The starting design was a 90-residue helical minibinder directed against a PAAR motif-containing protein from Paenibacillaceae. Its first and third helices lay against a set of target strands and the adjoining loops. All structures were modelled, and each verdict on binding came from a computed assessment of the interface, not from measurement.

Target sequence: MAGVAIDGSQITPTIKPGHVIYEIYANYGIFGWQYAGDGSTGARITGVVSAPTSKMKLSGSNVAKVGDETIEQWEAYPPIPPSNDSVQYFPRGRTFDTGKGKIISGSAKGTLEGKPIALIGSVVKTCLDTETTIASGNDKESFAT

Starting binder sequence: NKDKEKKKEVKKFIKDVPKLFKKAEKFDLKVEASGGKVDNEVKSALIKEIKEEIKKIERALKKADNEDVIYRLEKLKEQLESAIEILKEL

Backbone model:
């Protein structure tokens, strides 16, 4: 038995390893800043469930279902190292962005609009193709997992 | 796997090319410390080392078919070519 995911439920933060690529430059005096290779760091994804038009409410909150989206953002994690007078780091692409994930699992028995009800612990496929779970919701109602 | 071998080859250049820039910087600092005196035999030897590395990169470029590998190798080559022009002016 698990609590219900609702509009605004948070996903468990997760990290896509190696998602952020950056270039490394080293200072060689009169020879200037020279490309010295690439580095990488992960992307930490956070987000919330979006169920703004749900046909079911619990305690005034819209209940989510399988197929509902999550509204997500990610940023470099750990951060790209700080630059200094000897070494500089330049991203090759974005170091943060927004995206949408999708709830892909839910209750074994409860349905909403023909789809399984989403639960705390339901699997979300993130905007970066990682998997995480819904971490919060309505704990006062429960459904079979 | 061919992509792993090519990436390993780029890693070798990324390790070796900075060593040449450290040598070039050290040479410049010695020229500055001496009030502008240039040891032309040392300069010529350093330029030769850099030209040899450029040739190795050019051979790797002929075999490269990955856009990211090509991009990195061309940056390293252009940097070494610029270093030669700077050394020639010392």
């Amino acid at each position: 038995m698990a609590g219900v995911a609702i509009d605004g439920s948070q996903i468990t933060p997760t990290i896509k390893p190696g998602h952020v690529i950056y270039e490394i430059y080293a200072n060689y005096g009169i020879f200037g800043w020279q490309y010295a290779g690439d580095g990488s760091t992960g992307a930490r994804i956070t987000g919330v469930v979006s169920a703004p038009t749900s046909k079911m409410k619990l305690s005034g909150s819209n209940v989510a279902k399988v197929g509902d989206e999550t509204i997500e953002q990610w940023e470099a994690y750990p951060p790209i190292p700080p630059s200094n007078d000897s070494v500089q780091y330049f991203p090759r692409g974005r170091t943060f962005d927004t995206g949408k994930g999708k709830i892909i699992s839910g209750s074994a028995k409860g349905t909403l609009e023909g789809k399984p009800i989403a639960l705390i612990g339901s699997v979300v496929k993130t905007c970066l193709d990682t998997e995480t779970t819904i971490a919060s919701g309505n704990d006062k109602e429960s459904f079979a997992t | 796997n061919k992509d792993k071998e090519k990436k390993k080859e780029v890693k070798k250049f990324i390790k070796d090319v900075p060593k040449l820039f450290k040598k070039a910087e050290k040479f410049d600092l010695k020229v500055e410390a001496s009030g502008g005196k240039v040891d032309n035999e040392v300069k010529s030897a350093l330029i030769k080392e850099i030209k040899e590395e450029i040739k190795k990169i050019e051979r790797a470029l002929k075999k490269a078919d990955n856009e990211d590998v090509i991009y990195r190798l061309e940056k390293l080559k252009e940097q070494l070519e610029s270093a030669i022009e700077i050394l020639k002016e010392l």

On helix 1, binder F21, K22, A24, E25 and D28 lined target Y28, I30 and F31, while I14 touched target G37. Helix 3 met the same aromatic patch through A83, I86 and L87, and lay against target Y35 through R72, K75, L76 and Q79. Binder D68, Y71, R72 and K75 faced a charged region formed by target E23, D38 and R92. Each variant was built on, and compared with, the best design so far, termed the incumbent.

Q79I/I86V ranked far lower than the start, and no reliable complex was obtained. Binder Q79 had hydrogen-bonded to the backbone of target Y35, which an isoleucine side chain cannot do, while valine shortened the side chain covering target I30 and F31. Either could have contributed.

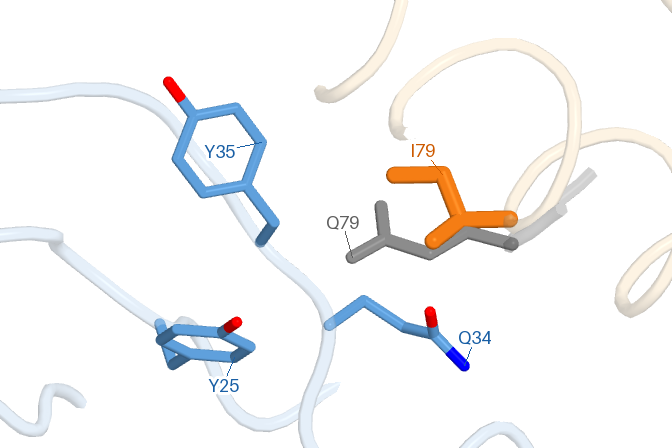
Q79I beside target Y25, Q34 and Y35, with the old side chain in gray, the new one in orange and target residues in blue. These views use one predicted model apiece and draw its polar contacts as dashes; only those that persist from model to model count as bonds in the text.

With K22I/Q79V, predicted binding was much weaker and the binder's placement uncertain. Binder K22 had rested on target Y28, and Q79 on target Q34 and Y35. Both new residues are β-branched and less suited to a helix, although the pairing left the cause unresolved.

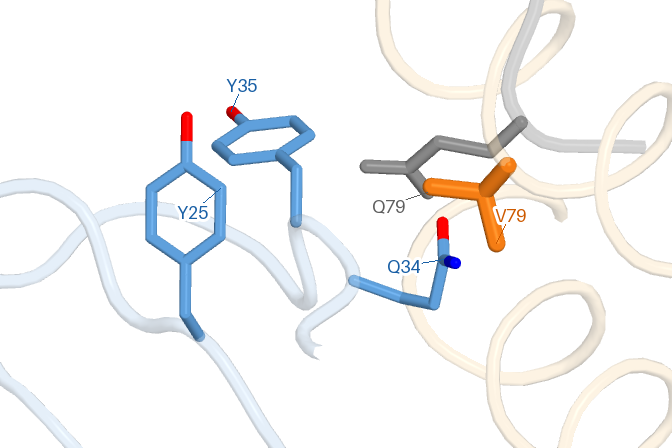
Q79V near target Y25, Q34 and Y35, overlaid on the earlier pose.

E25R/I86M left computed binding essentially unchanged and was not retained. Binder R25 still lay on target Y28, with its hydrogen bond going to the backbone of target N27 instead of G29. M86 covered target I30 and F31 as isoleucine had, and binder R72 switched its salt bridge from target D38 to E23. Gains and losses apparently balanced.

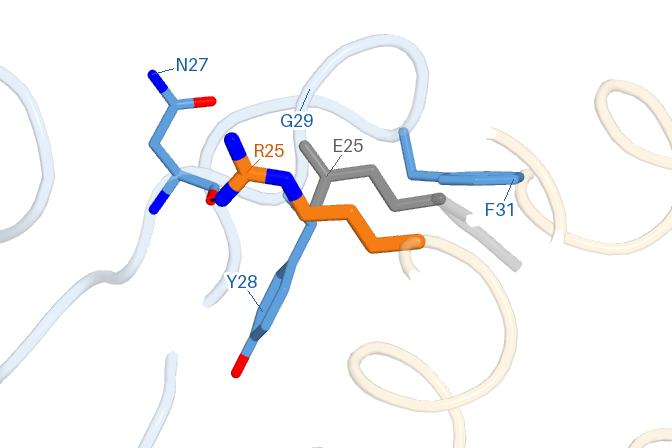
E25R with target N27, Y28, G29 and F31.

A24L/D68L/L87I was computed to be strongly unfavorable, yielding no dependable pose. Binder A24 and L87 had both contacted target F31, so added bulk or altered branching may have spoiled the fit around that ring. D68L also removed the charge that had paired with target R92.

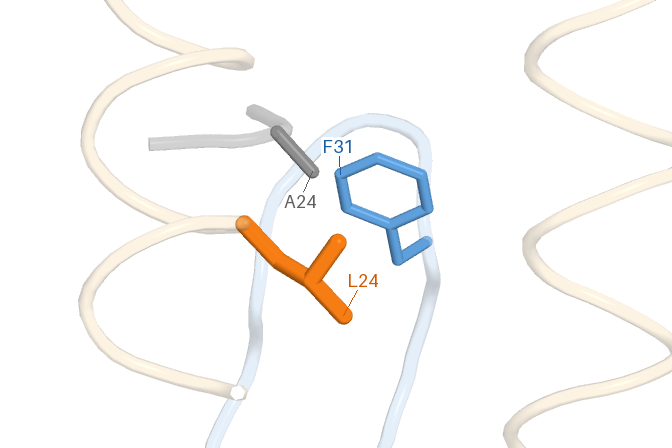
A24L next to target F31.

I14V/F21M/D28S was predicted to boost binding and became the incumbent. Binder V14 preserved the contact with target G37, and M21 kept target Y28 and F31 while releasing Q34. S28 touched target F31 as well as I30, and binder P18 gained contact with target A36. Slimmer side chains and the removal of a charge beside a nonpolar patch may have seated helix 1 better, but no replacement was tested alone.

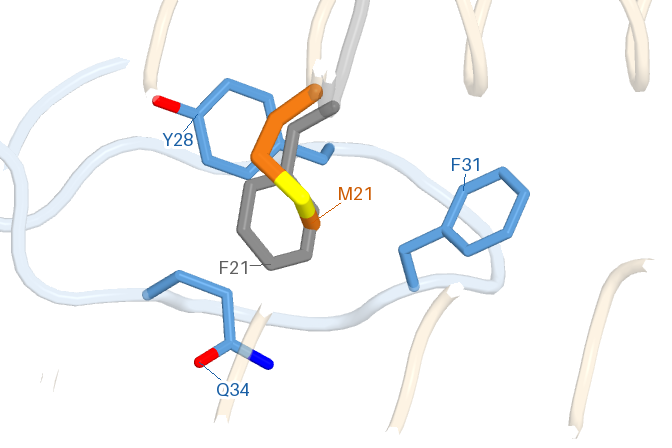
F21M among target Y28, F31 and Q34.

Computed binding went down sharply with L76N/Q79R/A83G, for which no clear binding mode emerged. Asparagine put a polar group where binder L76 had met target Y35, and arginine placed a long, charged chain beside target Q34. Glycine removed the methyl group facing target F31 and may also have loosened helix 3.

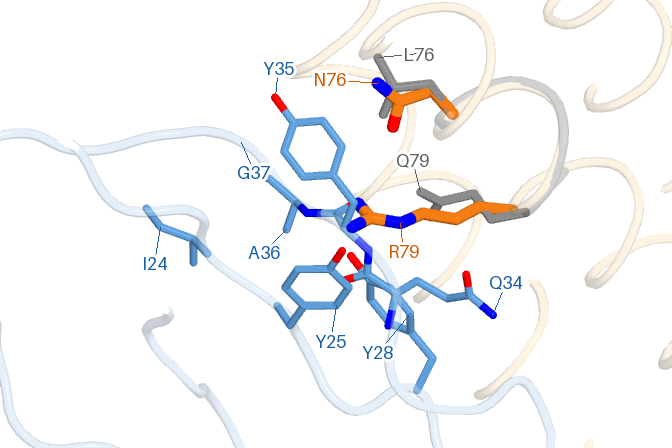
Q79R and L76N overlaid on the earlier pose, near target I24, Y25, Y28 and Q34 through G37.

A24M/R72L ranked lower. Binder L72 remained against target Y35 but lacked the arginine's hydrogen bond to it and its salt bridge to target D38. M24 still touched target F31, yet the binder shifted: F27 moved onto target I30 and F31, while M21 left that ring and V14 left target G37. Both the lost charge pair and crowding at position 24 were plausible causes.

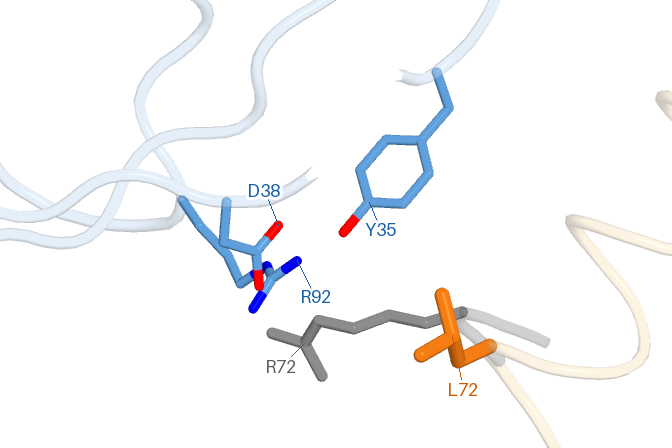
R72L with target Y35, D38 and R92.

A24M/E25I/D68A was predicted to diminish binding severely, and the complex could not be modelled with confidence. Binder D68 had only grazed target R92, whereas A24 and E25 had sat on target F31 and Y28. Suspicion therefore fell more on helix 1, although M24 had been compatible with a shifted pose in the preceding variant.

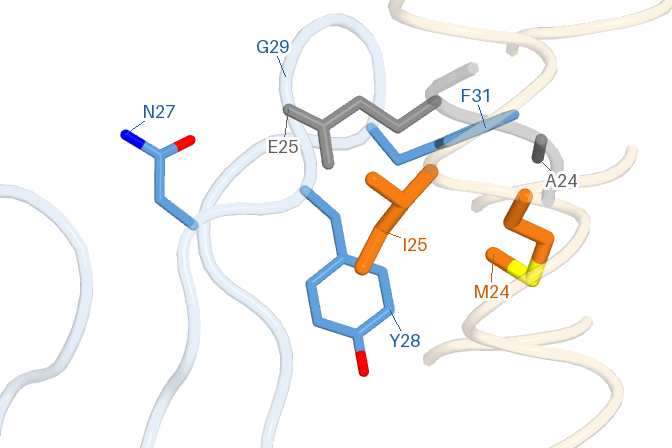
E25I and A24M beside target N27, Y28, G29 and F31.

For E25L/Y71R/Q79V, predicted binding was stronger, and this variant took over as incumbent. Binder Y71 had scarcely reached target E23, but R71 formed salt bridges with both E23 and D38, despite lying against the like-charged target R92. L25 offered a nonpolar surface to target Y28, and V79 contacted target Q34 and Y35 without the former hydrogen bond. The salt bridges were an attractive, though unisolated, explanation. Valine at 79 was evidently acceptable in this setting, so its earlier showing may have reflected K22I or the different background.

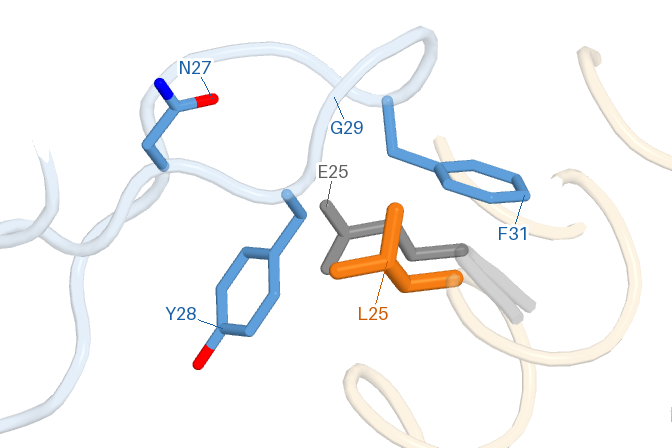
E25L with target N27, Y28, G29 and F31.

R71K/K75M/L76D was computed to be unfavorable. None of the new side chains held a persistent contact with the target. Lysine at 71 kept the charge but not the salt bridges, suggesting a role for arginine's reach and broad guanidinium group. M75 gave up the salt bridge to target E23 and the hydrogen bond to target Y25, and both M75 and D76 lost target Y35.

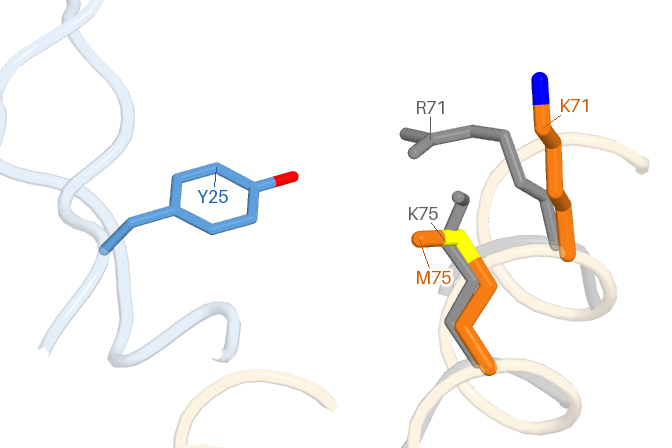
R71K and K75M with target Y25, the earlier binder overlaid on the new pose.

A24N/V79L/L90F ranked far below the incumbent and had no well-defined pose. Asparagine brought a larger, polar group to target F31, and leucine enlarged the side chain against target Q34 and Y35. Binder L90, at the chain end, had made only a glancing contact with target I30, so the other replacements seemed likelier causes.

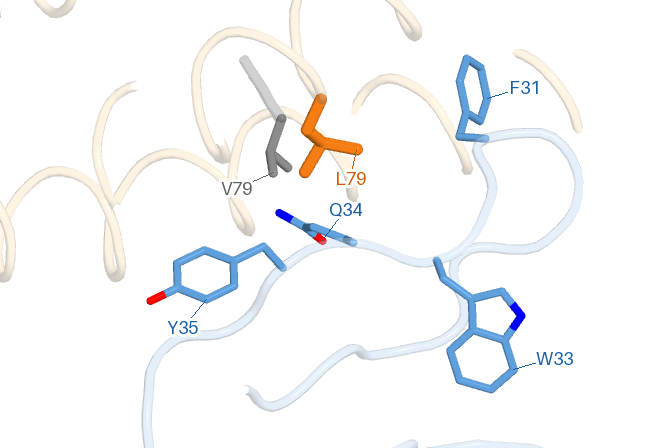
V79L near target F31, W33, Q34 and Y35.

M21W/L25S/R71W brought computed binding steeply down, leaving the docking uncertain. Tryptophan may have been too large for the space binder M21 occupied by target Y28 and F31, and serine offered Y28 little nonpolar surface. W71 could not reproduce the salt bridges to target E23 and D38.

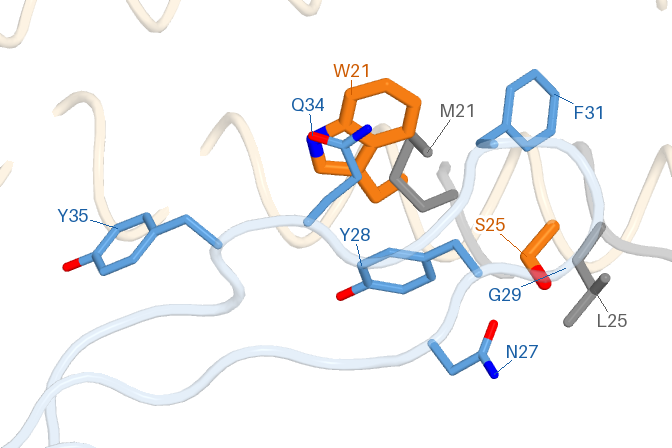
M21W and L25S with target N27, Y28, G29, F31, Q34 and Y35.

P18A/S34A ranked higher and was adopted as the incumbent. The contacts did not explain the gain: binder P18 had merely brushed target Y28 and A36, A18 brushed only Y28, and binder position 34 made no lasting contact before or after. Alanine favors helices more than serine and far more than proline, so a more regular helix 1 was one possible reason.

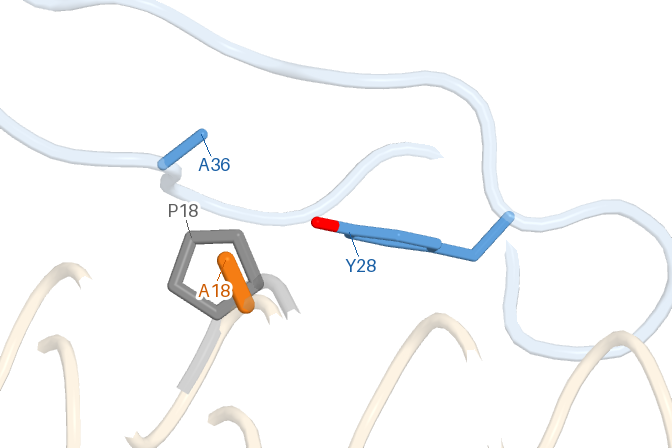
P18A near target Y28 and A36.

Predicted binding was weaker for D68W/R72A. Binder W68 lay against target R92 and removed a negative charge from the vicinity of target D38, while A72 touched target Y35. However, the salt bridge from position 72 to target D38 disappeared, as did those from the unchanged binder R71 to target E23 and D38. The new packing apparently did not compensate for this network.

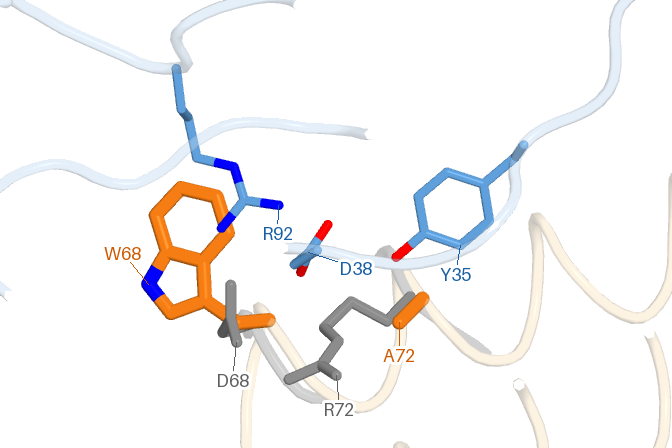
R72A and D68W with target Y35, D38 and R92.

M21W/R71A/L87N was predicted to diminish binding greatly and gave no trustworthy complex. Alanine deleted the side chain joining target E23 and D38. Around target F31, binder M21 became bulkier and L87 became polar, so both ends of the interface were altered at once.

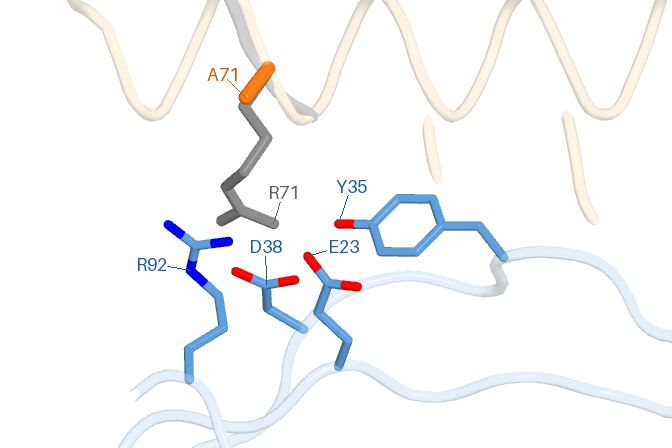
R71A overlaid on the earlier pose, with target E23, Y35, D38 and R92.

L76V/A83L/L90M, although entirely nonpolar, was computed to be highly unfavorable, with no settled pose. Valine may have fallen short of target Y35, while leucine may have crowded target F31 where binder A83 had fitted. Position 90 had been peripheral. The result suggested that shape mattered as well as hydrophobicity.

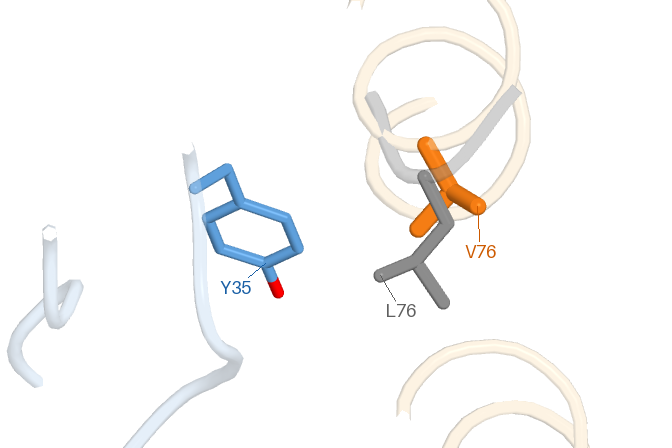
L76V beside target Y35.

M21S/R71Y ranked much lower, and its orientation on the target was unresolved. Serine removed most of the side chain that had contacted target Y28 and F31, and tyrosine withdrew the positive charge from target E23 and D38. Earlier incumbents had docked with Y71, which pointed toward M21S or the combination.

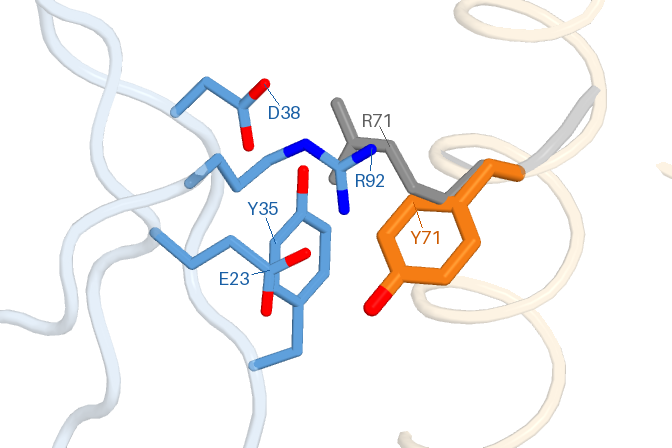
R71Y overlaid on the earlier pose, near target E23, Y35, D38 and R92.

Computed binding went down with R71Y/R72Q, though the binder stayed docked. Binder Y71 hydrogen-bonded to target E23 and Q72 to target Y35, but the salt bridges of both arginines were gone. Neutral hydrogen bonds appeared to be an incomplete substitute at this acidic site.

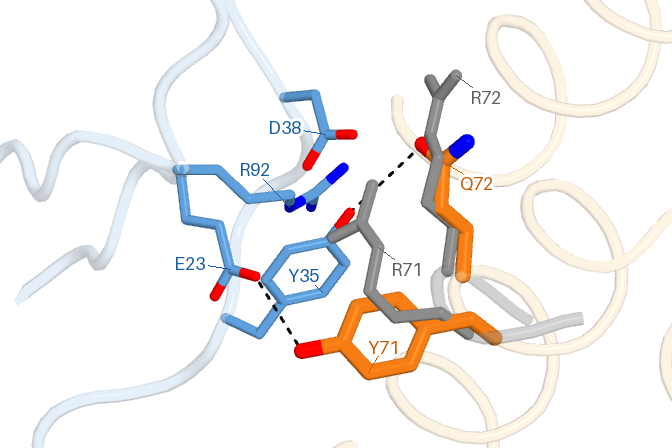
R71Y and R72Q with target E23, Y35, D38 and R92.

The best design overall carried I14V/P18A/F21M/E25L/D28S/S34A/Y71R/Q79V. It ranked far higher than the start and had a confidently predicted interface.

Final binder sequence: NKDKEKKKEVKKFVKDVAKLMKKALKFSLKVEAAGGKVDNEVKSALIKEIKEEIKKIERALKKADNEDVIRRLEKLKEVLESAIEILKEL

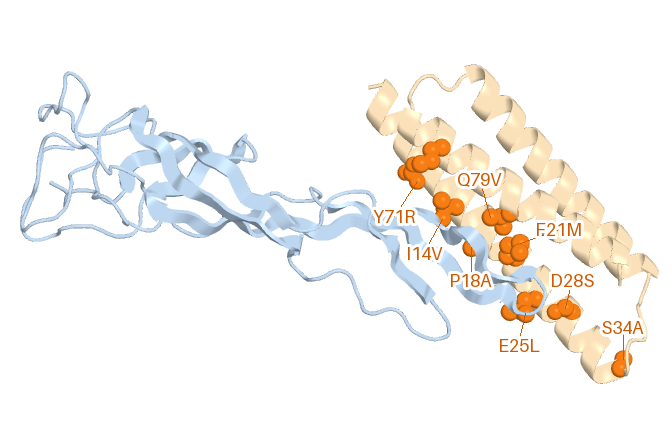
The final complex, with the target in pale blue, the binder in pale orange and side chains that differ from the start as orange spheres.

Taken together, the predictions favored a closely fitted, largely nonpolar surface around target Y28, I30 and F31. This comprised flexible M21, nonpolar L25, I86 and L87, and small residues at binder positions 24, 28 and 83. Binder L76 and V79 suited the stretch at target Q34 and Y35, and V14 sufficed at target G37. At the acidic end, the models favored arginines at binder positions 71 and 72 for target E23 and D38, with K75 linking target E23, Y25 and Y35. Helix-forming alanines at binder positions 18 and 34 were favored as a pair.

Because replacements were always combined, the individual preferences remained inferences. The predictions argued against enlarging binder positions 24 or 83, placing tryptophan or serine at 21, making 76 or 87 polar, and removing the positive charges that faced the target's acidic residues.